The target is a DUF427 domain-containing protein from Flavobacteriaceae, and the sequence shown may be one domain of it. Its binding site spans several strands and the loops beside them, with a mix of aromatic, aliphatic and polar side chains. The effects reported here, structures and outcomes alike, are plausible predictions from a structural model that have not been checked by experiment.

Target sequence: MKYRASWNGEILAESSEIKEIEGNKYFPQNSLNKQFFKETETHTTCSWKGKASYFNIDVAGKTNKMAAWYYPNPTPLAKEIKDYVAFWKGVEITEEG

The starting design is a 69-residue minibinder with a proline-rich N-terminal loop followed by two helices: GQNGQNPPPPSLPLPLRELRREMRAFFKTARRLLREVGGEERAELMQQYREMRKEFRRQRKEALRRERQ

Each trial applies one or more swaps to the parent sequence, meaning the best design so far, and is compared with it. Swaps always refer to binder residues.

Trial 1 combines L12I and F56M. L12, in the loop, only grazes target T45, while F56, in helix 2, rests against target W48. The variant is predicted to bind worse, and the model cannot place it with confidence. Losing an aromatic partner for the tryptophan is a plausible cause, but the two swaps cannot be separated.

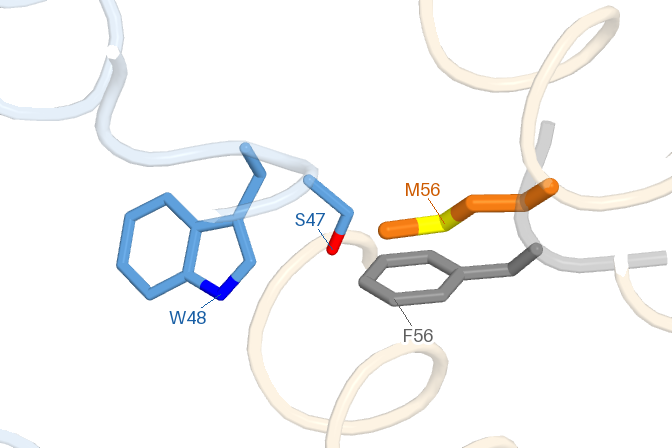
F56M beside target S47 and W48, with the old side chain gray, the new one orange and target residues blue. Each close-up shows one of several predicted models, with close polar atoms joined by dashes; the description keeps to bonds found in a majority of the models.

Trial 2 pairs A30P in helix 1 with L45R in helix 2. Both original residues touch target L77, and L45 also meets target P76. Predicted binding is worse, with no dependable bound structure. Proline tends to break a helix, and arginine brings a charge to a nonpolar patch, so either could be responsible.

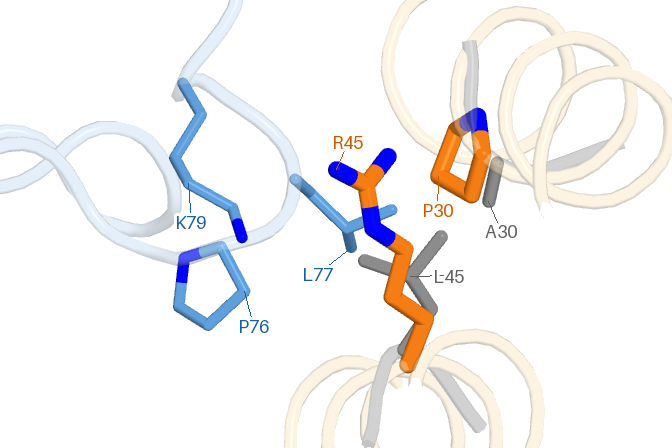
L45R and A30P, overlaid on the parent's pose, near target P76, L77 and K79.

Trial 3 makes F56L alone, replacing the ring that lies against target W48. This design is predicted to bind worse and has no reliable placement. Leucine is hydrophobic but lacks a broad, flat face. Together with the methionine variant, this suggests that greasiness alone is not enough at position 56.

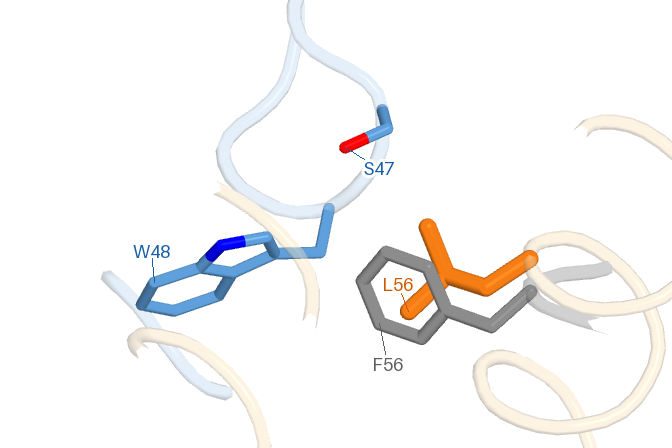
F56L beside target S47 and W48.

Trial 4 brings together P8L and E22K. P8 sits against target W88 from the loop. Binder E22, in helix 1, hydrogen-bonds to target W48 and forms a salt bridge with target K49. The pair is predicted to bind worse, and its position on the target is uncertain. The new lysine may repel K49, or the loop may miss its proline.

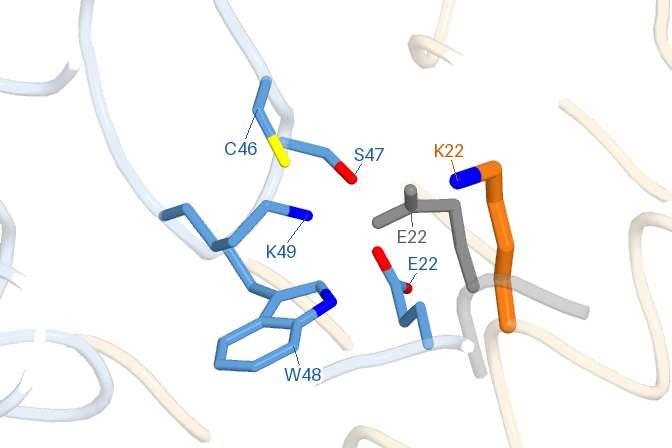
E22K near target W48 and K49.

In trial 5 the swap is P9I, at a loop residue with no consistent target contact. The model predicts worse binding and offers no trustworthy arrangement of the complex. Lost contacts do not explain this. Proline restricts the backbone, so it may help hold the loop in a useful shape.

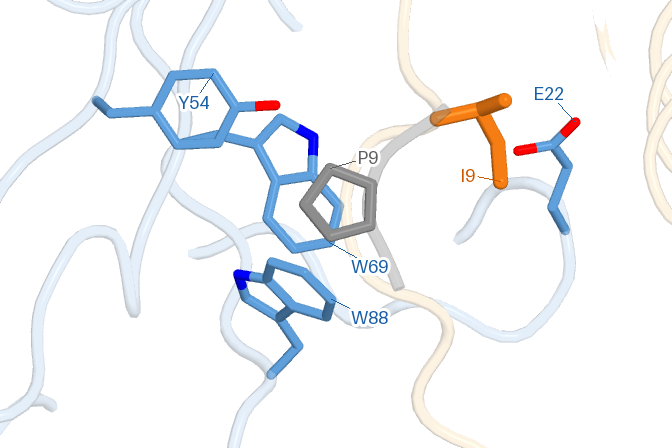
P9I, overlaid on the parent's pose, near target Y54, W69 and W88.

Trial 6 takes P8L by itself, removing the proline ring from target W88. It is predicted to bind worse, again without a settled placement. Proline often stacks well on tryptophan while also stiffening the chain, and leucine probably supplies neither benefit. Since this swap is harmful alone, trial 4 says little about E22K.

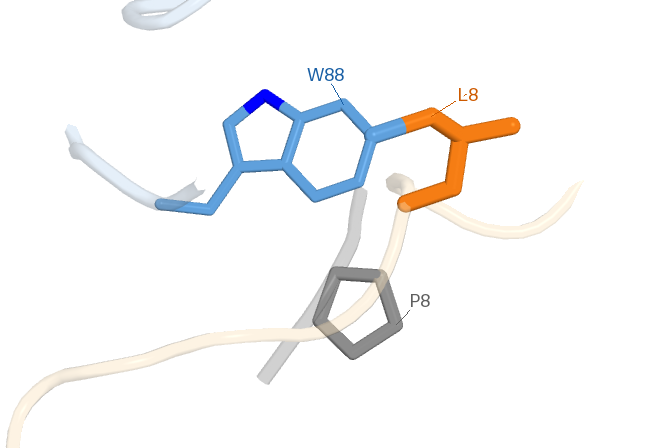
P8L beside target W88.

Trial 7 combines S11D and E22Q. S11 has no lasting contact with the target, while binder E22 engages target W48 and K49. The variant is predicted to bind better and becomes the parent sequence, carrying both swaps forward. D11 lies against target T44 and hydrogen-bonds to the backbone of target T45. Q22 has a backbone hydrogen bond to W48, but the salt bridge is gone. An extra anchor for the loop could explain the gain, though neither swap is tested alone.

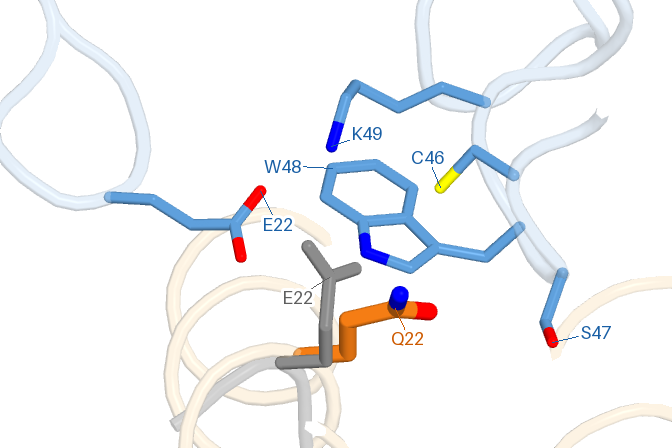
E22Q near target S47, W48 and K49.

Trial 8 introduces P10R, where the proline just brushes target T45. Better binding is predicted, and R10 joins the parent sequence. The arginine itself only skims target T45, C46 and S47, and the firmer changes lie next door. Binder P9 now rests on target W69. D11 trades its earlier contacts for packing on T45 and a backbone-to-backbone hydrogen bond with it. Removing this proline may free the loop to settle differently.

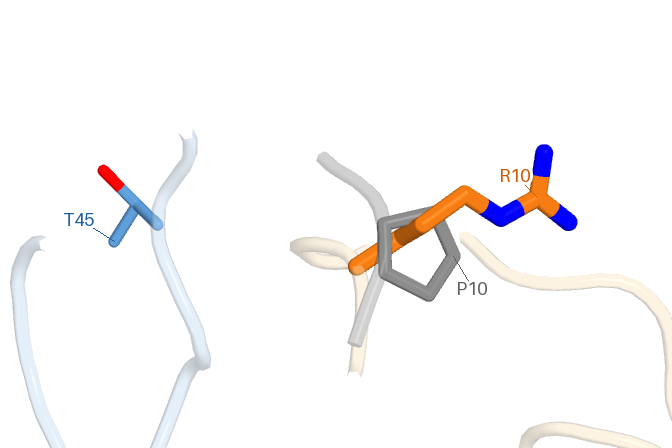
P10R beside target T45.

Trial 9 makes L33M in helix 1, where the leucine contacts target L77. The variant is predicted to bind about as well as the parent sequence, and the swap is not kept. Methionine leans on target K79 instead, so one modest packing contact seems to substitute for another.

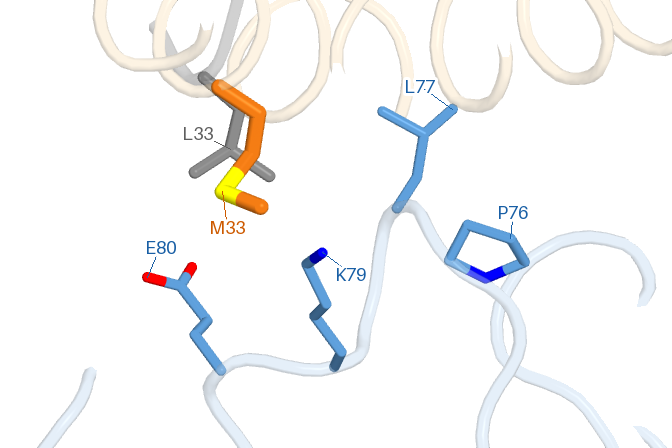
L33M near target L77 and K79.

Trial 10 tests D11M. The aspartate packs against target T45, and their backbones share a hydrogen bond. Predicted binding is far worse. Methionine keeps both interactions, so the contacts do not account for the drop. A short, negatively charged side chain may suit this polar spot or support the loop's shape in a way methionine cannot.

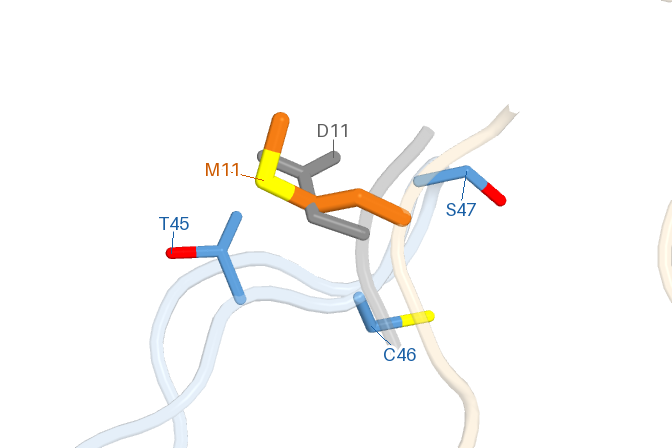
D11M near target T45, C46 and S47.

Trial 11 couples Q5P with V37N, both in loops. Q5 lies against target I93, whereas V37 has no regular target partner. This design is predicted to bind far worse, and no credible complex emerges. Proline removes a backbone hydrogen-bond donor next to a target strand, while asparagine could disturb packing between the binder's helices. The blame cannot be assigned to either one.

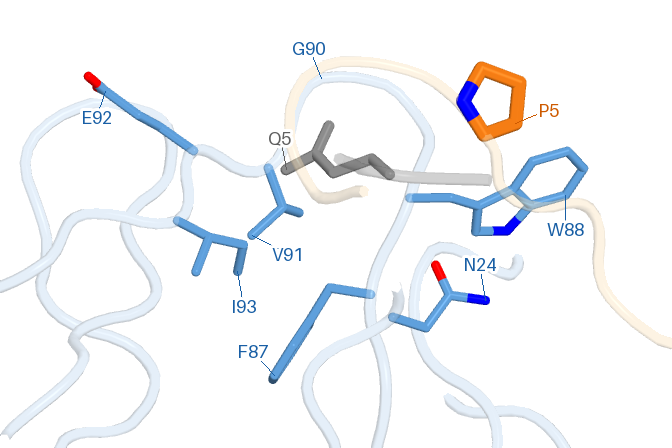
Q5P, overlaid on the parent's pose, near target V91, E92 and I93.

Trial 12 enlarges a helix 1 residue with A25L. The alanine's methyl group sits against target E22. Far worse binding is predicted, and the binder loses its well-defined placement. The likely reason is crowding, since leucine needs much more room where the helix runs close to the target.

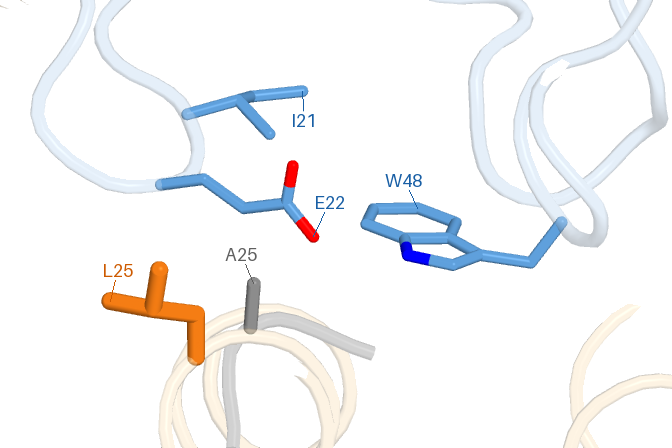
A25L near target I21, E22 and W48.

Trial 13 adds a hydroxyl group through F26Y. This helix 1 phenylalanine contacts both target W48 and target L77. The variant is predicted to bind far worse. Tyrosine retains both partners, so no lost contact explains the result. Its hydroxyl may be confined in a nonpolar space without a hydrogen bond to repay the loss of water.

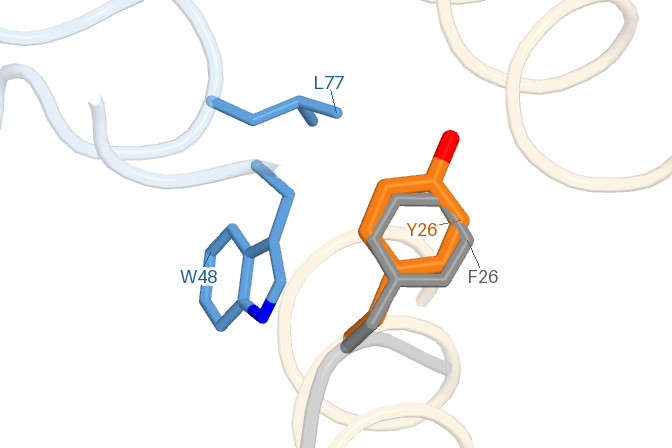
F26Y beside target W48 and L77.

Trial 14 makes L12S in the loop, where the leucine now rests on target S47. It is predicted to bind better, and S12 is carried into the parent sequence. Serine scarcely reaches S47, and binder D11 gives up its packing and backbone-to-backbone bond with target T45. Binder P9, however, gains backbone hydrogen bonds to target T44 and Y54 and packs against target A52. The smaller, polar residue probably lets the loop shift so that P9 seats more deeply.

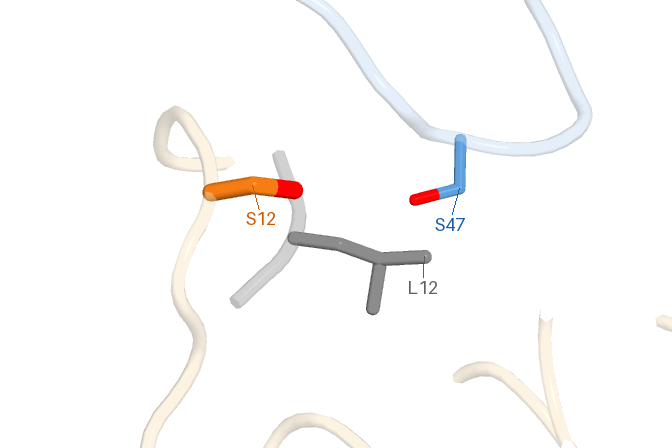
L12S beside target S47.

In trial 15, A30S changes the helix 1 alanine that touches target L77. The prediction is for worse binding. Serine makes only faint contact with L77. Elsewhere, binder E41 gains a salt bridge to target K79, while binder R21 loses one to target E22. A hydroxyl is probably a poor match for the leucine surface, and serine also favors helices less than alanine does.

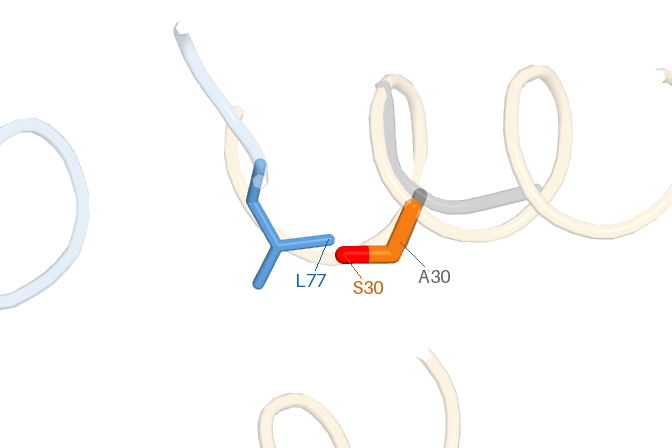
A30S beside target L77.

Trial 16 joins D11Q to R32F. In the current parent sequence, D11 packs on target T44 and hydrogen-bonds to the backbone of target T45. R32, in helix 1, forms a salt bridge with target E80. The double swap is predicted to bind far worse, with no convincing bound structure. Phenylalanine cannot make the salt bridge, and glutamine is longer than aspartate and uncharged. The result fits a preference for aspartate at position 11, but does not isolate it.

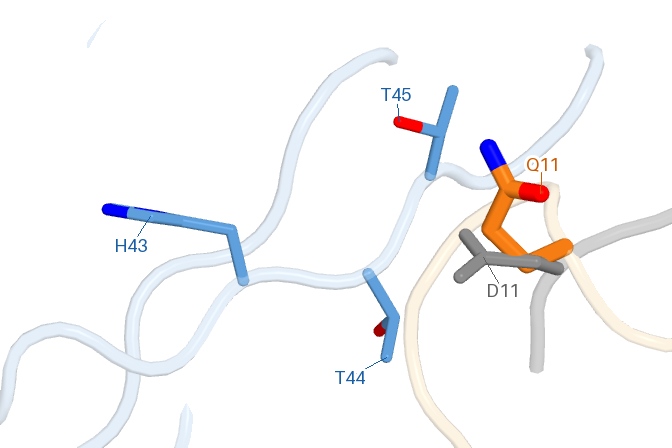
D11Q, overlaid on the parent's pose, near target H43, T44 and T45.

Trial 17 pairs T29W in helix 1 with M52S in helix 2. Both original residues contact target W48, and M52 also meets target S47. Predicted binding is essentially unchanged, and the parent sequence stays. W29 spreads across target I21, W48 and E80 and hydrogen-bonds to the backbone of target L77, while S52 hardly reaches W48. In the loop, binder N3 loses its hydrogen bond to the backbone of target I93, and P9 loses its packing on target A52 and Y71. Gains and losses may cancel, but the effect of each swap alone is unknown.

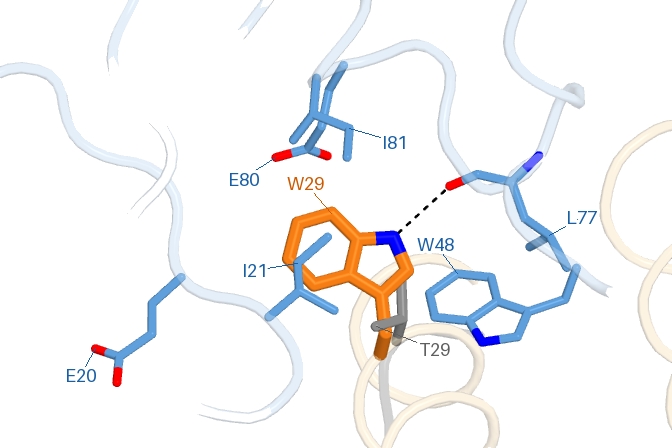
T29W near target I21, W48, L77 and E80.

Trial 18 makes M52F, replacing the methionine that lies on target S47 and W48. The variant is predicted to bind worse. Phenylalanine keeps W48 and reaches target T75 and L77, but leaves S47. Binder E41 gains a salt bridge with target K79, and binder N3 loses its bond to target I93. The rigid ring may nudge the binder out of position where flexible methionine adapts.

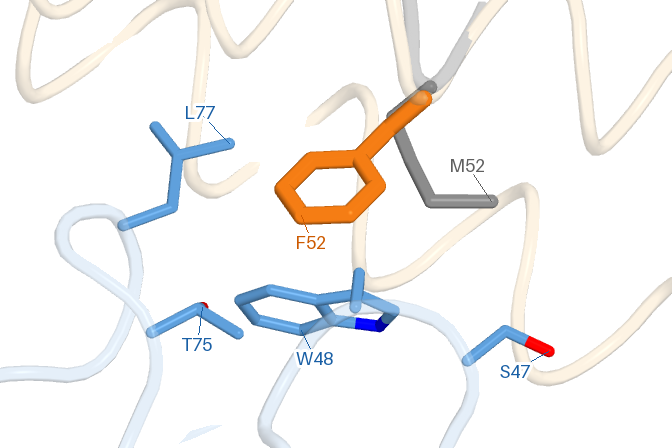
M52F near target S47, W48, T75 and L77.

The best design overall is the one from trial 14, carrying P10R, S11D, L12S and E22Q. It is predicted to bind far better than the starting design, and its interface is modelled with confidence.

Final sequence: GQNGQNPPPRDSPLPLRELRRQMRAFFKTARRLLREVGGEERAELMQQYREMRKEFRRQRKEALRRERQ

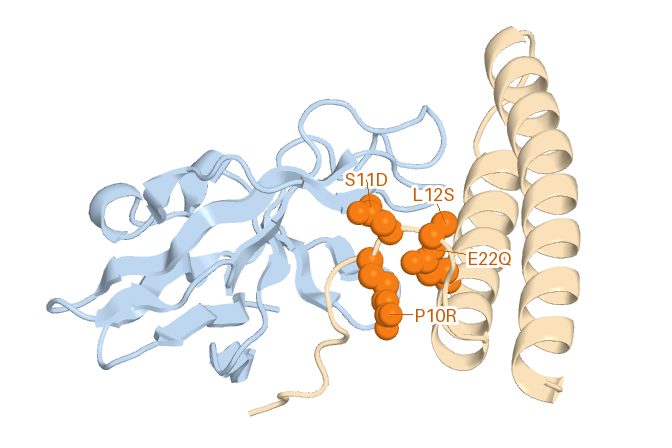
The final complex, with the target pale blue, the binder pale orange and side chains that differ from the start as orange spheres.

The predictions favor a binder that holds this target in two places. The first is the nonpolar patch of target W48, P76 and L77, covered by binder F26, T29, A30, L33, L45, M52 and F56. The preferred side chains are phenylalanine at 26 and 56, alanine at 30 and flexible methionine over phenylalanine at 52, while position 33 accepts leucine or methionine. Beside the patch, position 25 favors a small alanine against target E22. Binder R21 and R32 form salt bridges with target E22 and E80, though neither is tested alone.

The second is the surface of target Y54, W69, Y71 and W88, which favors binder prolines at 8 and 9. Ahead of them, binder N3 and Q5 hydrogen-bond to the backbone of target I93 and V91. After them, the predictions favor arginine over proline at 10, aspartate at 11 beside target T44 and T45, and small, polar serine at 12. They argue against hydroxyls at 26 and 30, leucine at 25, nonaromatic replacements at 56, methionine at 11 and the loss of either proline at 8 or 9.